# Designing a nanobody against an OmpR family regulator

Our target was a DNA-binding response regulator of the OmpR family from *Sphingobium jiangsuense*.

Target sequence: MNGETPAALDTRVERLHLLVVDAQAAAREAMARRFSHMRYDVILAENAATALEALSAWRFDVLLVDMGLTDPDGVETLRRMRVSGLLRGAPVLAIAPHGEDALALRALEAGADDHVAKPFDFDVVDLRLRHMVRRARRLEQMVRHNEALDARIARRAMELGETRAELEELRADRGRLISSIQALNEEIARLSGRLN

Starting nanobody, numbered sequentially along the chain: QVQLVETGGGLVQPGGSLRLSCAASGFPFRFSGMGWARQVPGKGLEWVSYIINDGYAYYQDSVKGRFTISRDNAKSTVYLQMNSLKPEDTAVYYCATNRWNRVDPDAFDSWGQGTQVTVSS

This is the structural model for those sequences.
């Protein structure tokens, strides 16, 4: 490894669109401030209704949902977001109180892709959010690739069918030609016998 | 199409007050970050204040305690209340947005036409 880090390495960090759903105004402000400095464009929602409005207005790369929501609670909020179809593949990270394994399980069952417990480190959450985004995008790419392969298979099957039909037609034509040649050969033989 | 229309500029004496308004349309205002910037004679464009969609506000050090940014999401309007005005506040004030609610003064991507504020005795 003769390469100490090359001086011109491209280390850009992608700017992500993040929806934060949290009932506590102080928490929303802290998240907006901290994540804005970590290359996120942050939209804030205080409850499920506001979150769904935001999802209608923007496409997000990732969501952060605090399970301490009320009217409806966090679990029902996750269900509503998932059923709405508005997530468009964006992964969801749930925030749950420390030691609340049952709530974390319910969040995952309701559609969260991962969870973190309070208290949390913003650097750790950033890494989890970005990992979830990369995983979600990789899956989307694989689905698109498979759909393209399926279309190619369907087209090849149609082309094979057409080629088989052409082959069958050529075989029939060959058969008719052979019969004609045989008839002509019989006539020639008959005519040649008369000349001798 | 994004449209931002500023009003409320004018001439005011030192120590006076002025309230700027910015009517916004053509984008989801209630979820967008909004801000004010100013063009001071002899200086480049500088940011003044920024407000996120949740209502939390940020201010340049030179205006903290004197200026207050606010928003009325029902009217799609952002305001800048300017108190204790000084001659150095003389500038053209621009309303701006980054539509994506970025907490970054340099991230504005749409601007109004500006309104003149002159502070002189």
């Amino acid at each position: 490894m003769n390469g100490e880090t090359p001086a011109a390495l491209d280390t850009r960090v992608e700017r992500l669109h993040l929806l934060v759903v949290d009932a506590q105004a102080a928490a929303r402000e802290a998240m907006a401030r901290r994540f804005s400095h970590m290359r996120y464009d942050v939209i804030l929602a205080e409850n499920a209704a506001t979150a769904l409005e935001a999802l209608s207005a923007w496409r997000f790369d990732v969501l952060l949902v605090d399970m301490g929501l009320t009217d409806p609670d966090g679990v029902e909020t996750l269900r509503r977001m998932r059923v709405s179809g508005l997530l468009r593949g964006a992964p969801v990270l749930a925030i749950a109180p420390h030691g609340e394994d049952a709530l974390a399980l319910r969040a995952l069952e309701a559609g969260a892709d991962d969870h973190v417990a309070k208290p949390f480190d913003f650097d750790v959450v950033d890494l989890r959010l970005r990992h979830m985004v990369r995983r979600a995008r990789r899956l989307e790419q694989m689905v698109r690739h498979n759909e393209a392969l399926d279309a190619r298979i369907a087209r090849r099957a149609m082309e094979l069918g057409e080629t088989r039909a052409e082959l069958e037609e050529l075989r029939a034509d060959r058969g008719r030609l052979i019969s004609s040649i045989q008839a002509l050969n019989e006539e020639i033989a008959r005519l040649s016998g008369r000349l001798n | 199409q994004v449209q931002l229309v500023e009003t409320g500029g004018g001439l005011v004496q030192p120590g006076g007050s002025l309230r700027l308004s910015c009517a916004a349309s053509g984008f989801p205002f209630r979820f967008s970050g909004m801000g004010w910037a100013r063009q001071v004679p002899g200086k480049g464009l500088e940011w003044v204040s920024y407000i996120i969609n949740d209502g939390y506000a940020y201010y340049q050090d030179s205006v903290k305690g004197r200026f207050t940014i606010s928003r009325d999401n029902a009217k799609s309007t952002v305001y800048l209340q300017m108190n204790s005005l000084k001659p150095e506040d003389t500038a053209v004030y621009y309303c701006a947005t980054n539509r994506w609610n970025r907490v970054d003064p340099d991230a504005f991507d749409s601007w109004g036409q500006g309104t003149q504020v002159t502070v002189s005795s």

Every structure and outcome you will meet here was computed by a structural model, and none has been checked by experiment.

## Asp54 in CDR2 and positions 105 and 106 in CDR3

The first design put phenylalanine in place of Asp54, in the nanobody's CDR2. That aspartate lay against the target's Arg28 and formed a salt bridge with it. The design ranked lower than the starting nanobody, our baseline, and the model could not place it reliably on the target. An aromatic ring can stack on arginine, but it offers no counter-charge, and the lost ion pair was the likely cost.

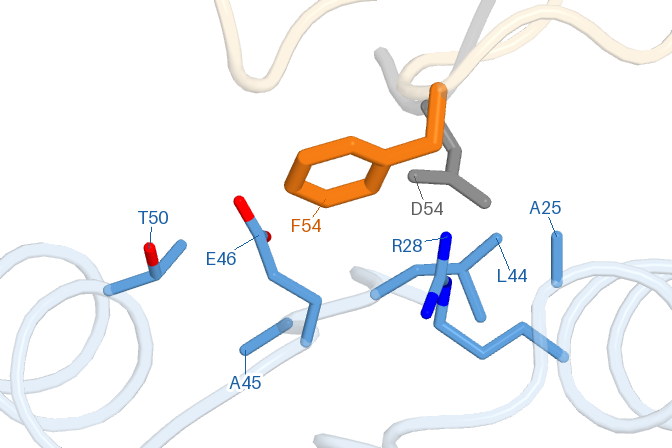
Phenylalanine in place of Asp54 near the target's Arg28, Leu44 and Glu46, with the old side chain in gray, the new one in orange and target residues in blue. Only one of the repeated predictions is pictured each time, with dashes for its possible hydrogen bonds; the discussion ignores those that don't recur across predictions.

Over in CDR3, we had glutamate in place of Pro105, which made no consistent contact with the target. The modelled interface improved, and this design became the baseline. Glu105 found no steady partner either, while the nanobody's Val103 lost contact with the target's Ser36, and its Arg102 kept a salt bridge to the target's Asp41 but no longer lay against it. Those contacts don't explain the gain. Proline restricts the backbone, so replacing it may have let the loop settle differently.

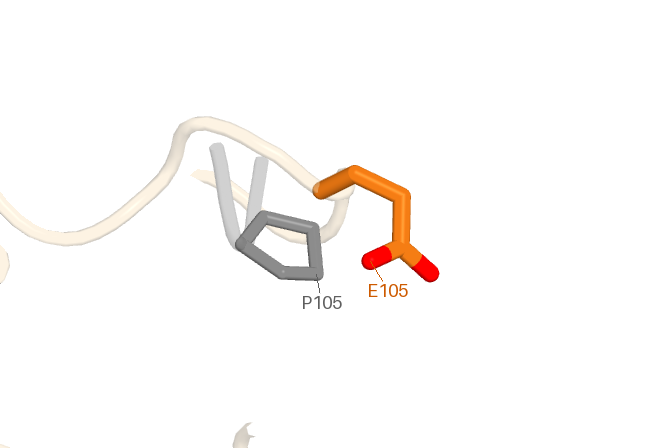
Glutamate in place of Pro105, with no target residue near enough to be drawn.

Next door came glycine in place of Asp106, another residue without a lasting target contact. The modelled interaction got weaker, so the aspartate stayed. Glycine was no more engaged with the target, although the nanobody's Arg102 settled back against the target's Asp41. Any effect was probably indirect, perhaps through the extra flexibility that glycine gives a loop.

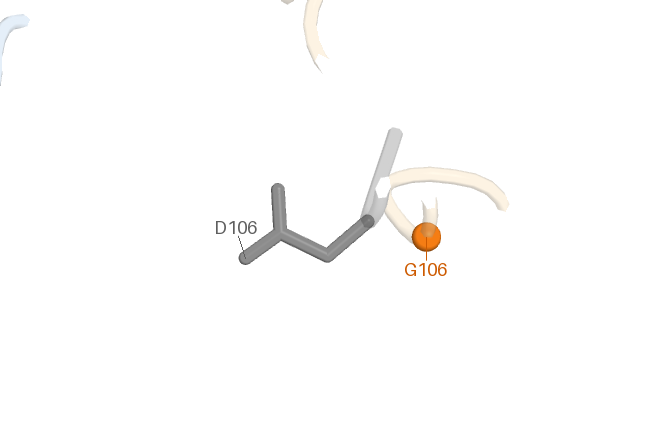
Glycine in place of Asp106, with no target residue within drawing range.

## CDR1 and CDR2 against the target's helices

Now consider methionine in place of Phe31, in CDR1. The phenylalanine rested on a patch formed by the target's Ile43, Thr50, Glu53, Ala54 and Trp58. This substitution was expected to enhance affinity, and it joined Glu105 in the baseline. Met31 gave up Ile43 and Thr50, kept the rest and reached Ala57, while its backbone formed a hydrogen bond to Trp58. Methionine is hydrophobic but can bend where a ring cannot, which plausibly let both side chain and backbone fit this patch more closely.

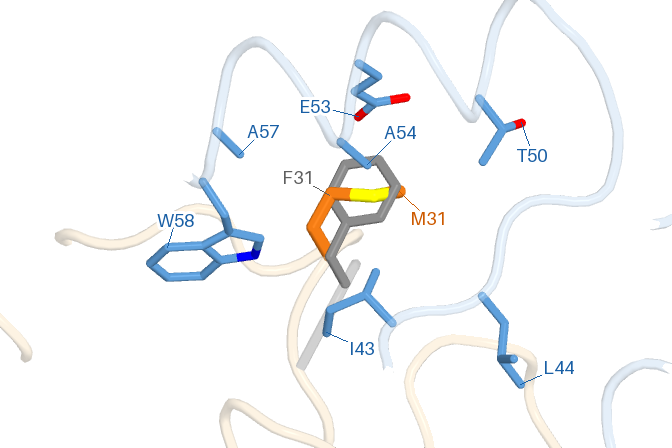
Methionine in place of Phe31 among the target's Ile43, Thr50, Glu53, Ala54, Ala57 and Trp58.

Back in CDR2, a design carried asparagine in place of Tyr56, whose side chain leaned on the target's Glu29. The modelled interface deteriorated, and tyrosine was retained. Asn56 did hydrogen-bond to Glu29, and the nanobody's Asp104 gained a salt bridge to the target's Arg15. But Met31 slipped away from the target's Ala57, and Asp54 lost its close fit against the target's Arg28. In this setting, the new polar contacts apparently did not make up for looser packing elsewhere.

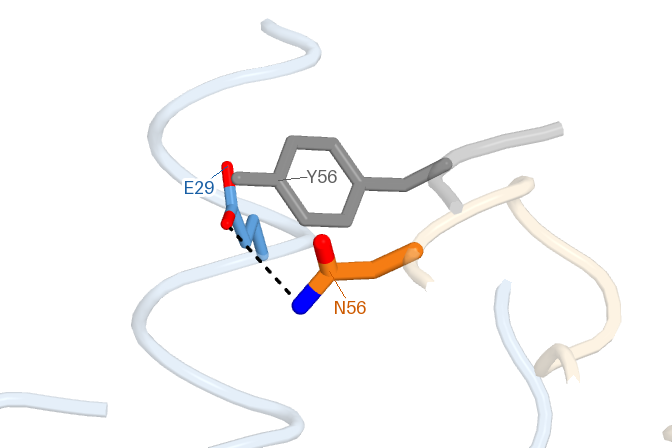
Asparagine in place of Tyr56 beside the target's Glu29.

What about tryptophan in place of Tyr56, at that same contact with the target's Glu29? It ranked lower than the baseline and was set aside. The larger ring still met Glu29 and also touched the target's Ala25, so the contacts alone don't account for the result. Covering more of the target was evidently not enough.

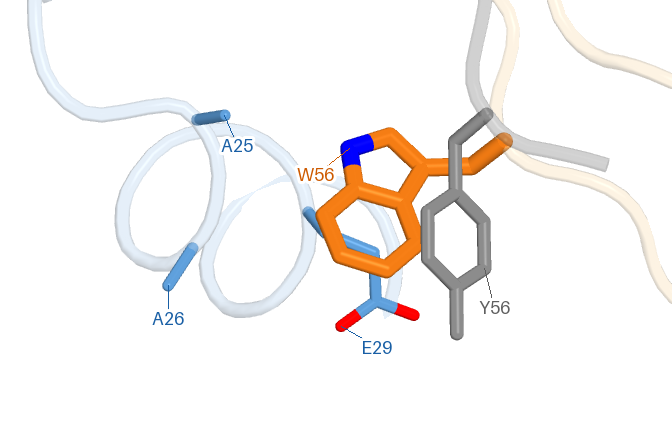
Tryptophan in place of Tyr56 near the target's Ala25, Ala26 and Glu29.

Then came arginine in place of Met31, the residue lying across the target's Glu53, Ala54, Ala57 and Trp58, with its backbone bonded to the last of these. The modelled interaction got much weaker, and methionine stayed. No dependable binding arrangement emerged. You might have expected arginine to pair with Glu53, but the nanobody's Arg30 had held that partner from the start. The rest of the patch was largely nonpolar and probably a poor home for a charge.

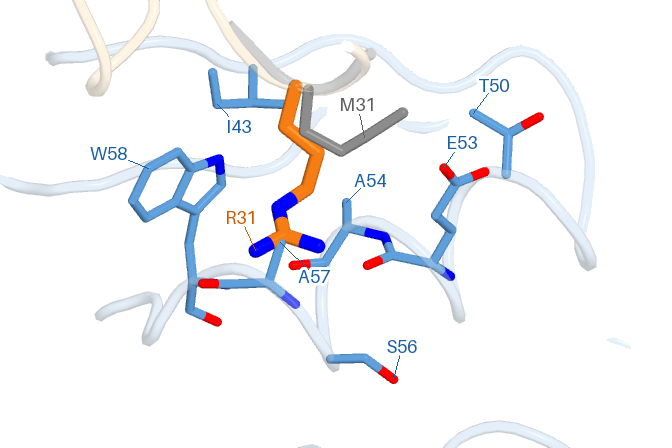
Arginine in place of Met31, overlaid on the earlier design's pose, with the target's Glu53, Ala54, Ala57 and Trp58.

## CDR3 around the target's Trp58, Arg15 and Asp41

The target's Trp58 was also touched by the nanobody's Arg99, and the next design had tyrosine in place of that arginine. It ranked far lower, leaving the baseline unchanged. The model could not settle on how this variant would bind. Arginine can lay its long chain and flat, charged tip along a tryptophan ring, and the stiffer, neutral tyrosine may have been unable to reproduce that fit.

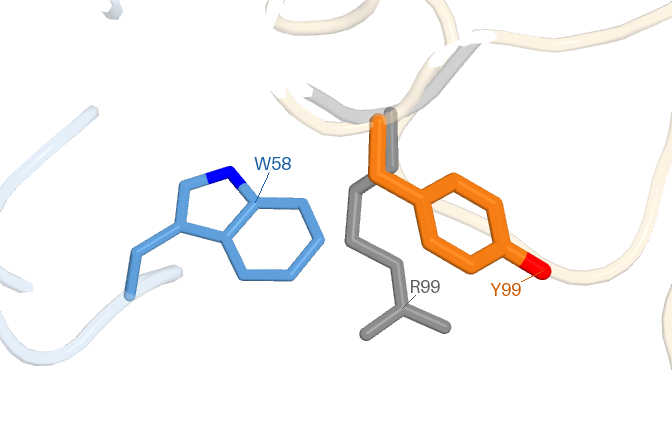
Tyrosine in place of Arg99 next to the target's Trp58.

Further along the loop, we had glutamate in place of Asp104, which in this baseline had no steady partner on the target. The substitution was expected to reduce affinity sharply and was not kept. Yet Glu104 formed a salt bridge with the target's Arg15, while the nanobody's Val103 lost a contact it had been making with the target's His37. Perhaps the longer side chain shifted the loop unfavorably. Notice that an added salt bridge did not guarantee a better prediction.

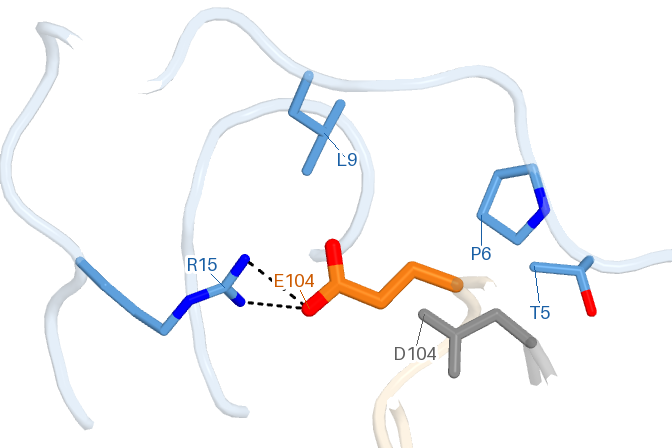
Glutamate in place of Asp104 near the target's Pro6, Leu9 and Arg15.

Take lysine in place of Arg102. This arginine formed a salt bridge with the target's Asp41 and lay against the target's Arg15, despite their like charges. The modelled interface deteriorated badly, so arginine remained. With lysine, there was no trustworthy complex to inspect. The charge was preserved, which suggests that shape mattered too: arginine's flat guanidinium group can share paired hydrogen bonds with a carboxylate and stack on another arginine, and lysine's compact tip does neither well.

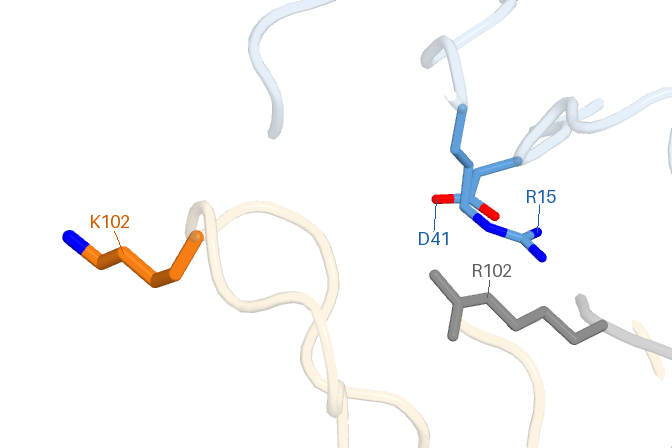
Lysine in place of Arg102, superimposed on the earlier design's pose, with the target's Arg15 and Asp41.

Another design put tyrosine in place of Arg102, between those same target residues, Arg15 and Asp41. It fell far below the baseline in rank and was dropped. Again, the placement of the nanobody was uncertain. Tyrosine offered a flat face without the charge, whereas lysine had offered the charge without the face, so the site seemed to need both.

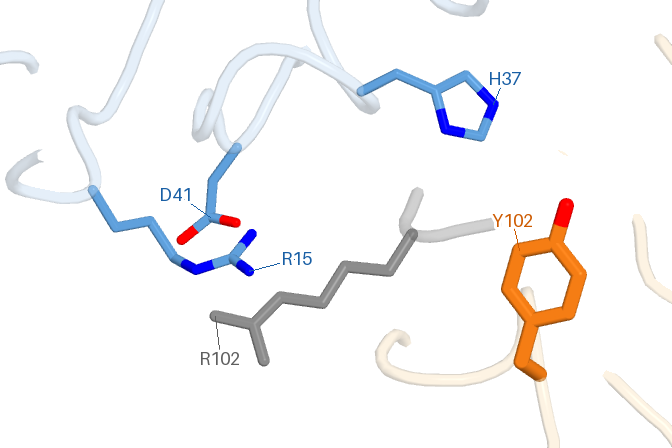
Tyrosine in place of Arg102, laid onto the earlier design's pose, with the target's Arg15, His37 and Asp41.

We returned to the contact with the target's Trp58, this time with threonine in place of Arg99. The modelled interaction got weaker, and Arg99 was kept. Threonine still touched Trp58, but the nanobody's Met31 lost both its backbone hydrogen bond to that residue and its contact with the target's Ala57. Together with the tyrosine result, this suggested that arginine helped CDR3 and CDR1 sit properly around Trp58.

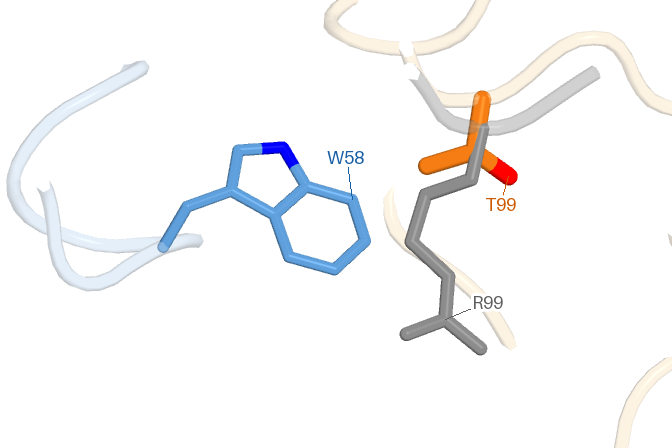
Threonine in place of Arg99 beside the target's Trp58.

Next was valine in place of Asp104, still without a stable target contact in the baseline. A large reduction in affinity was expected, and the aspartate stayed. The model found no convincing way to seat this variant. Since both a longer acid and a branched hydrophobe fared badly, aspartate's short, polar side chain may have supported the loop's shape, though the contacts cannot confirm that.

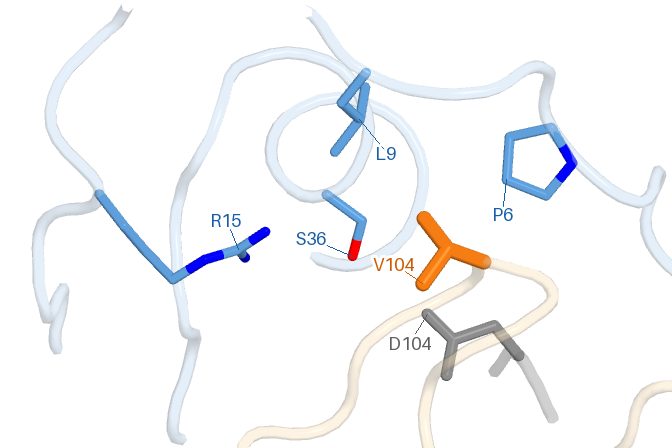
Valine in place of Asp104 near the target's Pro6, Leu9, Arg15 and Ser36.

## CDR2 and CDR3 along the target's strands and Glu29

In CDR2, a design placed asparagine in place of Ile52, which nestled against the target's Leu44. The modelled interface improved greatly, and this became the new baseline. Asn52 only grazed Leu44. Elsewhere, the nanobody's Asp104 gained a salt bridge to the target's Arg15, Trp100 lost a hydrogen bond between its backbone and that of the target's Val42, and Val103 left the target's His37.

Why would giving up a hydrophobic contact help? With CDR3 contacts changing too, one inference is that the smaller, polar residue let the whole nanobody reseat. The new salt bridge was unlikely to be the full answer, since it had also appeared in the lower-ranked design with Asn56.

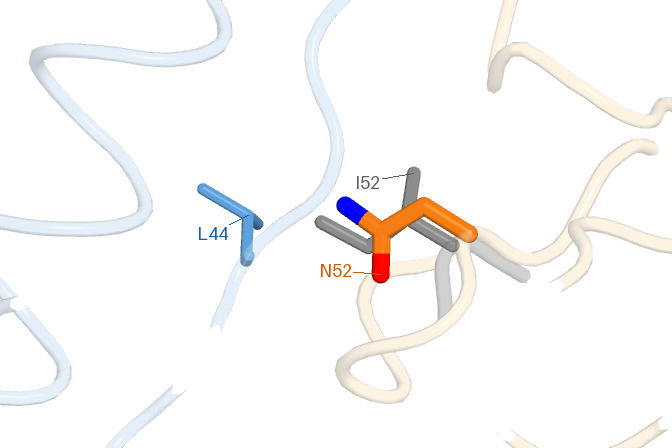
Asparagine in place of Ile52 next to the target's Leu44.

On this baseline, we saw tyrosine in place of Arg102 again. The arginine now lay against both Arg15 and Asp41 of the target, with its salt bridge to Asp41 intact. The design ranked far lower and was not carried forward. As before, no reliable complex was predicted, so the apparent need for arginine had survived the change in CDR2.

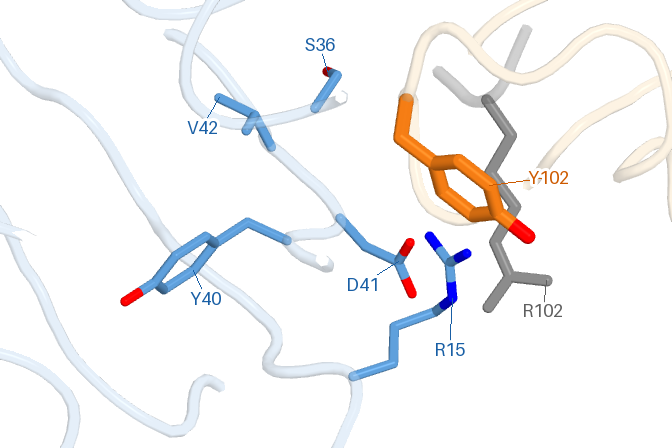
Tyrosine in place of Arg102 near the target's Arg15, Ser36, Asp41 and Val42.

Asparagine in place of Tyr56 also came up again. By now, the tyrosine both touched the target's Glu29 and hydrogen-bonded to the backbone of the target's Ala25. The modelled interaction was essentially unchanged, and the baseline kept its tyrosine. Asn56 stayed against Glu29 without the bond to Ala25, and no other contacts shifted. The substitution that had been costly alongside Ile52 was neutral alongside Asn52, possibly because the rest of the interface now depended less on the ring.

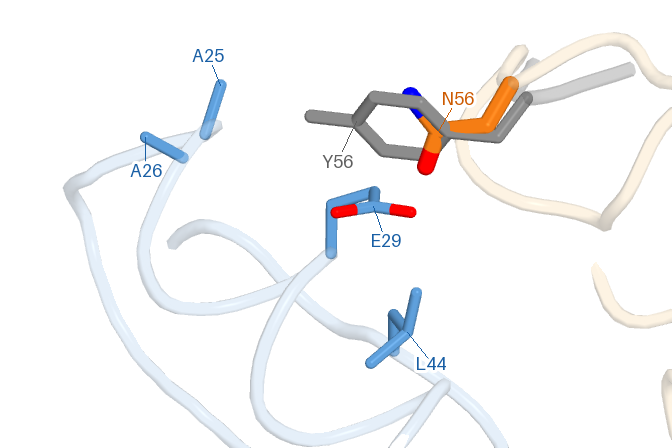
Asparagine in place of Tyr56 near the target's Ala25, Glu29 and Leu44.

## The interface as a whole

The best design overall carried methionine in place of Phe31, asparagine in place of Ile52 and glutamate in place of Pro105. It ranked far higher than the starting nanobody, and its interface was predicted with confidence.

Final nanobody: QVQLVETGGGLVQPGGSLRLSCAASGFPFRMSGMGWARQVPGKGLEWVSYINNDGYAYYQDSVKGRFTISRDNAKSTVYLQMNSLKPEDTAVYYCATNRWNRVDEDAFDSWGQGTQVTVSS

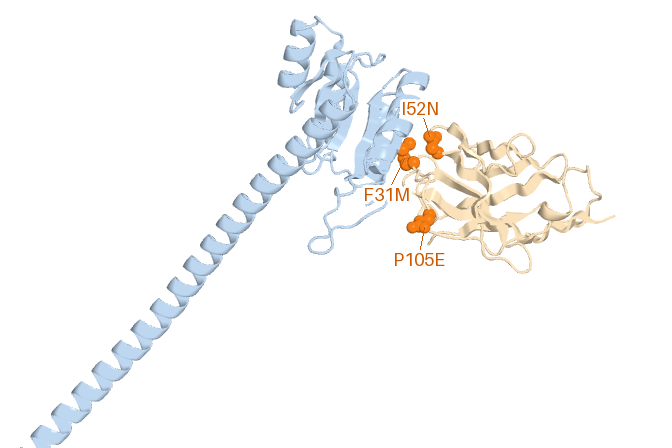
The final complex, with the target in pale blue, the nanobody in pale orange and the side chains that differ from the start as orange spheres.

So what did this target want from a binder? Around the target's Trp58, the predictions favored a flexible hydrophobe, methionine, at nanobody position 31 and arginine at 99. The nanobody's Pro28 and Trp100 completed that cluster, with Trp100 also reaching the target's His17, Asp41, Ile43 and Phe60. On the target's strands, the nanobody's Asn53 and Asn101 hydrogen-bonded to the backbones of Leu44 and Val42, respectively. These last four nanobody positions were never varied, so their importance was inferred from contacts alone.

Charged partners carried much of the remainder. The predictions favored aspartate at 54 for the target's Arg28, arginine specifically at 102 for the target's Asp41, and aspartate at 104 near the target's Arg15, while the untested Arg30 paired with the target's Glu53. They also preferred small, polar asparagine over isoleucine at 52 and, away from direct contact, glutamate over proline at 105. Tyrosine suited 56, although asparagine matched it once Asn52 was present.

The predictions argued against arginine at 31, phenylalanine at 54, tryptophan at 56, tyrosine or threonine at 99, and glycine at 106. They strongly disfavored every replacement tried at 102 and 104, even those that kept the charge and looked conservative.